Researcher: The target is a DUF3143 domain-containing protein from Synechococcales, and the site is a set of strands with their connecting loops. The binder is an antibody Fv, numbered sequentially along each chain.

Target: MRALETWLADLGAVRSDQDACLWQWSQPLWSAQIRLDQEDLQVIWLQDGATSQRSFPYGLSRLDIEAAMRAGP

Starting Fv: VH: EVQLVQSGAEVKKPGASVKVSCKASGYTFRNFAIHWVRQAPGQGLEWIGGIRPYNGDAFYRRKFQGRVTMTADTSTSTVYMELSSLRSEDTAVYYCARIEKPSRLGFAYWGQGTLVTVSS VL: DVQVTQSPSSLSASVGDRVTITCRSSQSLTVFGTLTVLSWYLHKPGKAPQLLIYEASKRASGVPDRFSGSGSGTDFTLTISSLQPEDFATYYCQQSLERPLTFGQGTKVEIK

The two are predicted to dock like this:
Amino acid sequence: MRALETWLADLGAVRSDQDACLWQWSQPLWSAQIRLDQEDLQVIWLQDGATSQRSFPYGLSRLDIEAAMRAGP
Amino acid sequence: EVQLVQSGAEVKKPGASVKVSCKASGYTFRNFAIHWVRQAPGQGLEWIGGIRPYNGDAFYRRKFQGRVTMTADTSTSTVYMELSSLRSEDTAVYYCARIEKPSRLGFAYWGQGTLVTVSS
Amino acid sequence: DVQVTQSPSSLSASVGDRVTITCRSSQSLTVFGTLTVLSWYLHKPGKAPQLLIYEASKRASGVPDRFSGSGSGTDFTLTISSLQPEDFATYYCQQSLERPLTFGQGTKVEIK
């Protein structure tokens, strides 16, 4: 839990004041909301006026999850 | 100040094509998609599609697929929407639009609109 | 495709009236229980549409306090607490969940 939160903070994501499991991650061309769920990390990207969504099991490596998130929707 | 300025009104015959321009200023052009929305007389707003200027990727509503082409010219910060095989029901005001920023999905910036009239 | 449907299609009202317009989506527009991807617009003939509300309930910059939005999931409401002369227009909801982006059919607010 703390290691995962540290990793998100190191990526530049910001935790919600109202929901400790919800994080905002902003990029120049898109933004994402990230939810830390029990068994997976859920991502919704906001790009070009629409959304897309993907879940990543916590068993995946942080490098693989980061690469997928940076590739964007 | 973000501005979207569109080309002037057009009158066309059925079967012709129309190309409407949308010149952007006040922001980094390549960073935002430009969307197109139209309103036919007595009708509501209808989303046509959009284009991502940084790579030229366009996305269209299915009903317009094959008749619409969107292009972007980064040297002039201008997006074009071309609609071919015009019919009378294509008579509408055409708007270009952009979201406020990546984290907010509503269209905050709009062009002034371009009336396209299709009549014989 | 996600469809959004407004009610009523039109209404007549007087200055000072409270006006309520509803929008219903064919799919939930609420993601992660907190992000709702619904916008409201005001549109007058000869003018570009104006964004009033984003994320179902947040006022766009420069929008007066008399405009408020509420709702989550599939049911949404735009409320004008005290109608002003400049508020006679057509109002549209719009979903941003997925492409194609879709607007409601519109609600025309007319002077009584």

Modeller: Every structure and outcome here is computed from models of the complex, not measured. Each mutant is compared with the working design, the best so far.

Researcher: What does VL Arg99→Tyr do in CDR-L3?

Modeller: The modelled interaction gets stronger, and tyrosine stays. Arginine forms a salt bridge with target Asp48; tyrosine instead hydrogen-bonds to that residue's backbone and rests against target Ala50. A ring with a polar tip seems to suit this spot better than a charge.

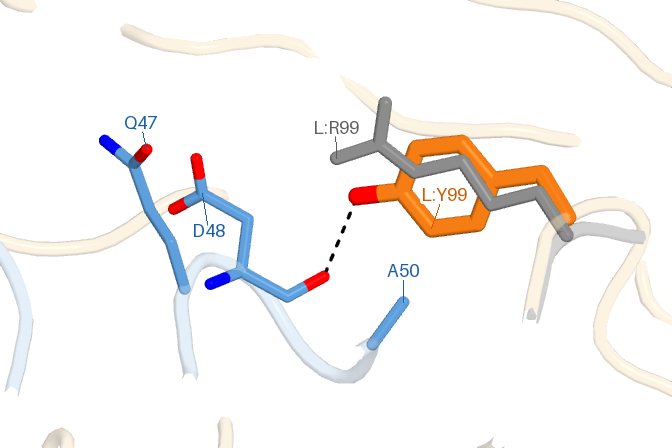
VL Arg99→Tyr, with the old side chain gray, the new one orange, and target Gln47, Asp48 and Ala50 blue. Only one of the repeated predictions is pictured each time, with dashes for its possible hydrogen bonds; the text goes by what most predictions agree on, which may be fewer bonds.

Researcher: And VL Val31→Ile in CDR-L1?

Modeller: The predicted effect is positive, so it joins the working design. Isoleucine keeps valine's contacts with target Ile44 and Gln53 and also reaches Thr51, probably thanks to its extra carbon.

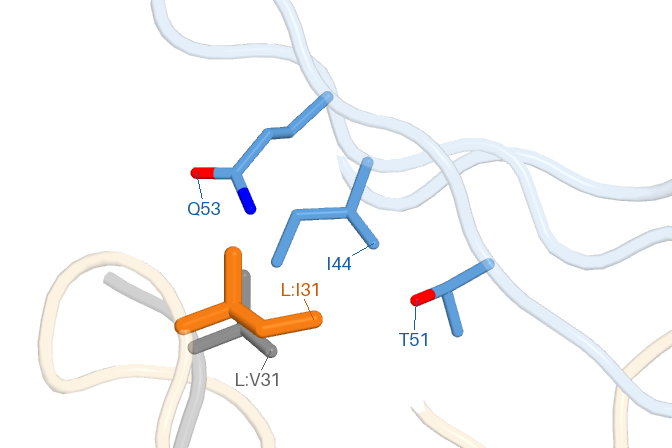
VL Val31→Ile beside target Ile44, Thr51 and Gln53.

Researcher: What about VH Ile99→Pro in CDR-H3 with VL Phe32→Leu in CDR-L1?

Modeller: That pair is computed to be strongly unfavorable and is dropped. Proline loses isoleucine's faint contact with target Gly49. Leucine retains target Gln42 and Ile44 but trades Gln53 for Arg35. Nearby, VH Pro102 and Ser103 lose backbone hydrogen bonds to target Ser31. Proline may reshape CDR-H3, though neither substitution is isolated.

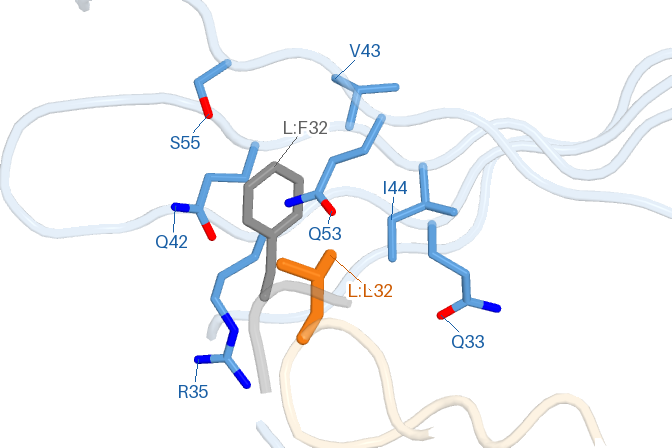
VL Phe32→Leu among target Arg35, Gln42, Ile44 and Gln53.

Researcher: How does VL Phe32→Gln fare with VL Ser96→His in CDR-L3?

Modeller: The modelled interaction weakens, and neither is kept. Glutamine only grazes target Gln42 and Ile44, whereas phenylalanine lies against both and Gln53. Histidine preserves serine's hydrogen bonds to target Gly49 and Thr51. Lost aromatic packing is a plausible cause, but histidine could contribute.

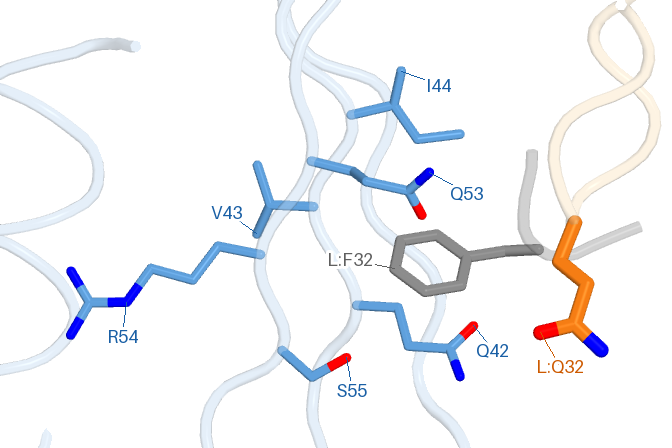
VL Phe32→Gln near target Gln42, Ile44 and Gln53.

Researcher: What happens with VL Thr34→Ile in CDR-L1?

Modeller: It is computed to be favorable and carries forward. Threonine hardly reaches target Gln33, Arg35 and Ile44, while isoleucine settles against the latter two. The larger, nonpolar side chain probably matches target Ile44 and the hydrocarbon stem of Arg35 better.

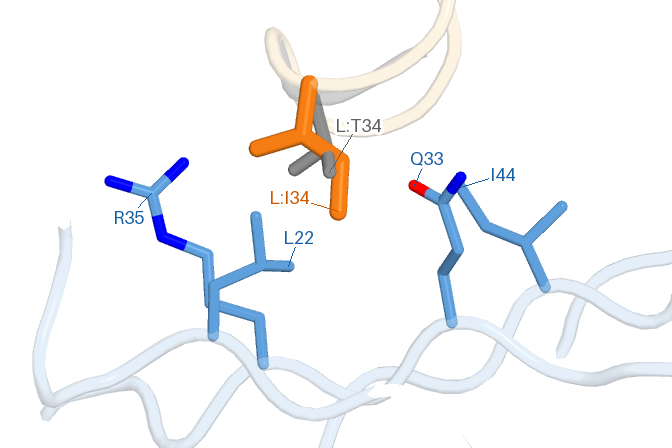
VL Thr34→Ile with target Leu22, Gln33, Arg35 and Ile44.

Researcher: And VH His35→Gly in CDR-H1?

Modeller: The predicted effect is negative, so histidine stays. It hydrogen-bonds to the backbone of target Asp48, and glycine has no side chain to do so. A backbone bond between VL Leu97 and target Thr51 also disappears.

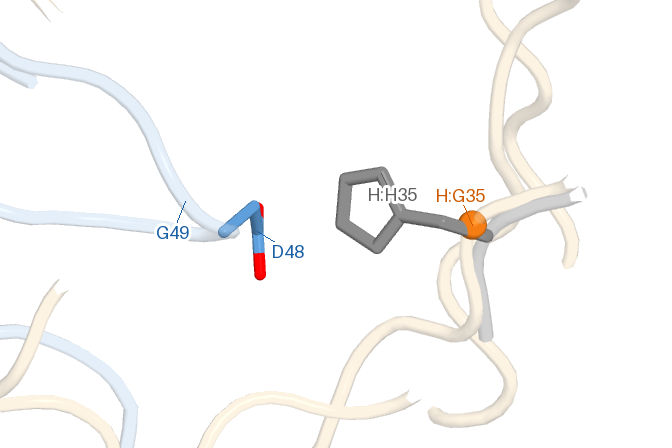
VH His35→Gly near target Asp48 and Gly49.

Researcher: What about VH Ala33→His in the same loop?

Modeller: The modelled interaction gets much weaker, and alanine is retained. Both residues sit against target Asp48, so the contacts don't explain the drop. There may be too little room for a ring.

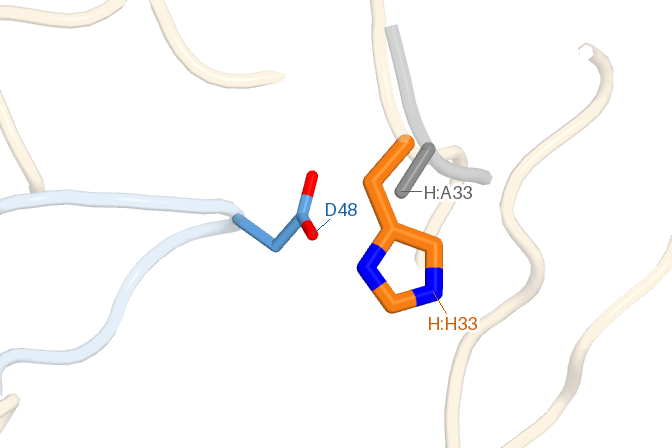
VH Ala33→His beside target Asp48.

Researcher: What comes of VH Pro102→Gln in CDR-H3 together with VL Ile31→His?

Modeller: Predicted binding strengthens, and both enter the working design. Glutamine keeps proline's packing against target Leu29 and Trp30, adding hydrogen bonds to Leu29, Asp48 and, through its own backbone, Ser31. Histidine keeps isoleucine's contacts, reaches target Ser52 and hydrogen-bonds to Thr51 and Gln53. Each adds polar bonds without sacrificing its packing, which likely helps, but the credit can't be divided.

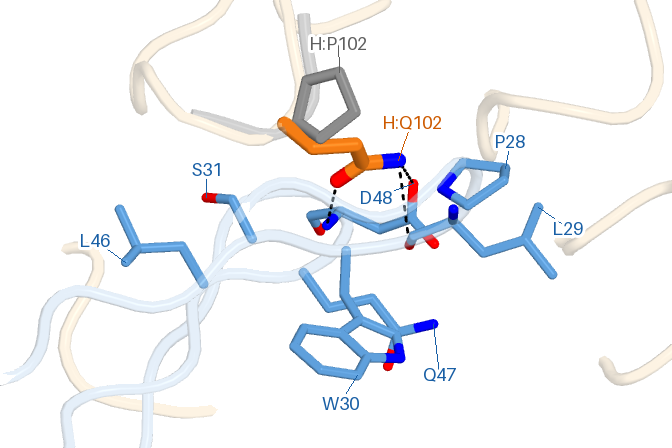
VH Pro102→Gln among target Leu29, Trp30, Ser31 and Asp48.

Researcher: What does the reversal VL Tyr99→Arg do in this setting?

Modeller: It is computed to be unfavorable, so tyrosine remains. Arginine loses the bond to the backbone of target Asp48, only brushes Ala50, and doesn't recover its earlier salt bridge. Tyrosine is thus preferred in both backgrounds.

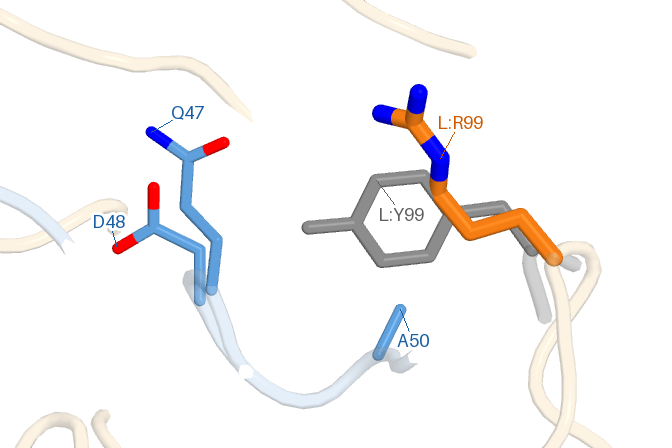
VL Tyr99→Arg near target Gln47, Asp48 and Ala50.

Researcher: And VH Asn31→Ser in CDR-H1 with VL Phe32→Met?

Modeller: This mutant has a weaker modelled interaction and is set aside. Asparagine and serine both just skim target Pro28 and Leu29. Methionine keeps most of phenylalanine's contacts but loses target Ile44. A flexible chain may cover that hydrophobic spot less well than a ring, although the serine's share is unknown.

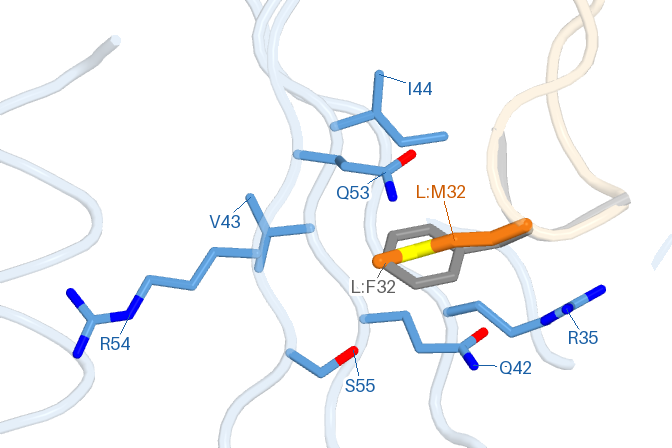
VL Phe32→Met among target Arg35, Gln42, Ile44, Gln53 and Arg54.

Researcher: How about VH Ile99→Tyr?

Modeller: Predicted binding is about the same, and isoleucine stays. Tyrosine keeps the contact with target Asp48 and adds Gly49, but VH Gln102 loses its bonds to the backbones of target Leu29 and Asp48. The gains and losses may cancel.

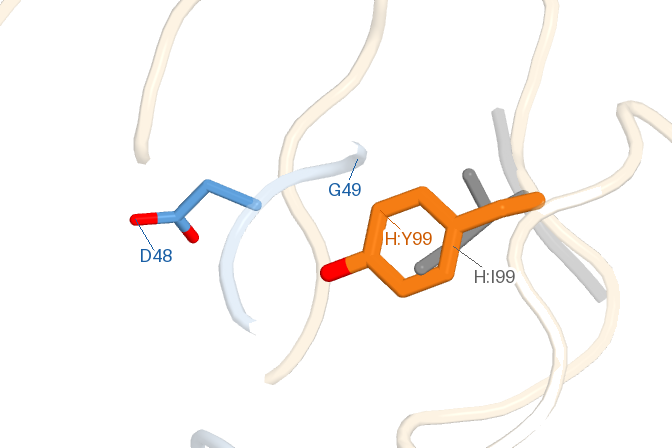
VH Ile99→Tyr beside target Asp48 and Gly49.

Researcher: What does VL Phe32→Arg do alone?

Modeller: Its predicted effect is negative, leaving phenylalanine in place. Arginine holds on to target Gln42 but loses Ile44, Gln53, Arg54 and the backbone bond to Arg35. VL Ser96 also loses its bonds to target Thr51. A positive charge probably sits poorly by a hydrophobic patch flanked by arginines.

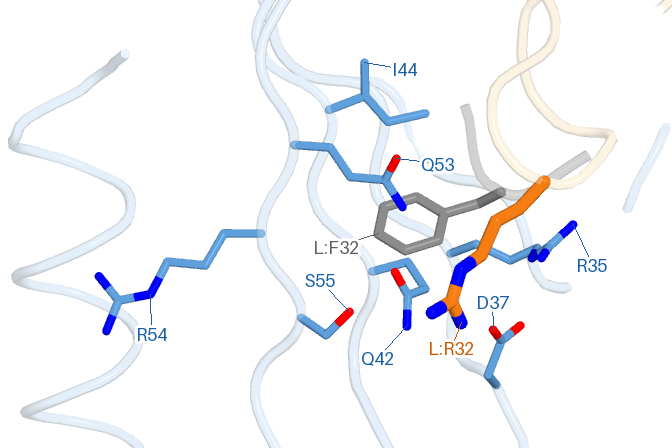
VL Phe32→Arg with target Arg35, Gln42, Ile44, Gln53 and Arg54.

Researcher: And VL Leu101→Tyr in CDR-L3?

Modeller: That is computed to be highly unfavorable and is not adopted. Leucine lies against target Gly49, while the mutant can't be placed reliably on the target, so its contacts are unknown. The larger ring might crowd the target's loop.

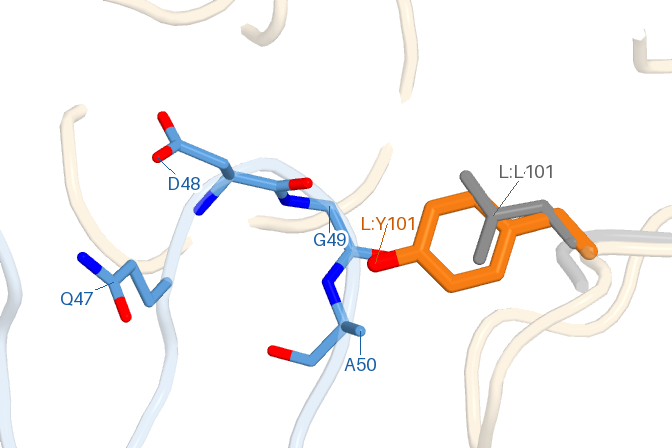
VL Leu101→Tyr laid onto the working design's pose, near target Gln47, Asp48, Gly49 and Ala50.

Researcher: What about VH Arg30→Glu in CDR-H1?

Modeller: The predicted effect is neutral, and arginine is kept. Either residue scarcely meets target Leu29, so the position seems too peripheral for a charge reversal to matter.

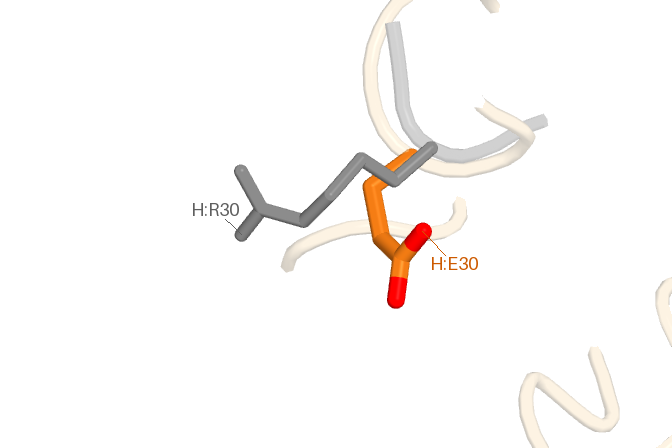
VH Arg30→Glu, with no target residue close enough to be drawn.

Researcher: And VL Glu98→Val in CDR-L3?

Modeller: The modelled interaction is essentially unchanged, so glutamate stays. It grazes target Ala50, and valine grazes Ala50 and Thr51, apparently too lightly for a nonpolar side chain to pay off.

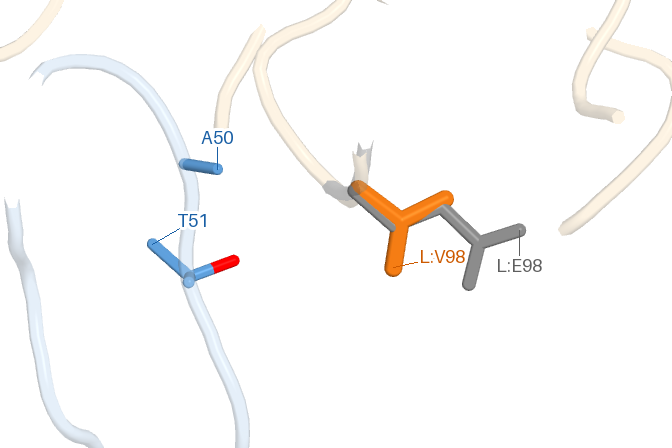
VL Glu98→Val near target Ala50 and Thr51.

Researcher: Which design ranks highest overall?

Modeller: The one that differs from the start by VH Pro102→Gln and VL Val31→His, Thr34→Ile and Arg99→Tyr. Its predicted interaction is far stronger, and its interface is modelled with confidence.

Its sequence: VH: EVQLVQSGAEVKKPGASVKVSCKASGYTFRNFAIHWVRQAPGQGLEWIGGIRPYNGDAFYRRKFQGRVTMTADTSTSTVYMELSSLRSEDTAVYYCARIEKQSRLGFAYWGQGTLVTVSS VL: DVQVTQSPSSLSASVGDRVTITCRSSQSLTHFGILTVLSWYLHKPGKAPQLLIYEASKRASGVPDRFSGSGSGTDFTLTISSLQPEDFATYYCQQSLEYPLTFGQGTKVEIK

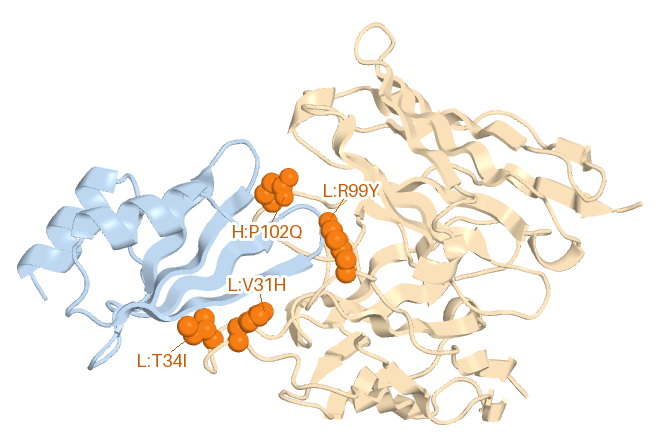
The whole final complex, with the target pale blue, the binder pale orange and side chains that differ from the start as orange spheres.

Researcher: So what does this target want from a binder?

Modeller: The predictions favor surrounding the target's Asp48 loop with hydrogen-bonding side chains. VH His35, VH Gln102 and VL Tyr99 all reach the backbone of Asp48, while VH Arg52 pairs with its charge. Close to that loop, they prefer a small residue at VH 33 and leucine over tyrosine at VL 101.

Along the strands, they favor hydrophobic cover for target Ile44, from an aromatic ring at VL 32 and a branched nonpolar side chain at VL 34. VL 31 suits a residue long enough to reach target Thr51, with histidine supported only alongside VH Gln102. The backbones of VL Ser96 and Leu97 also bond to target Thr51.

The predictions argue against bulky rings at VH 33 or VL 101, glycine at VH 35, and arginine at VL 32 or 99. Every mutant lacking VL Phe32 ranks lower, though most carry another substitution. The changes tried at the margins, VH 30 and VL 98, make little predicted difference.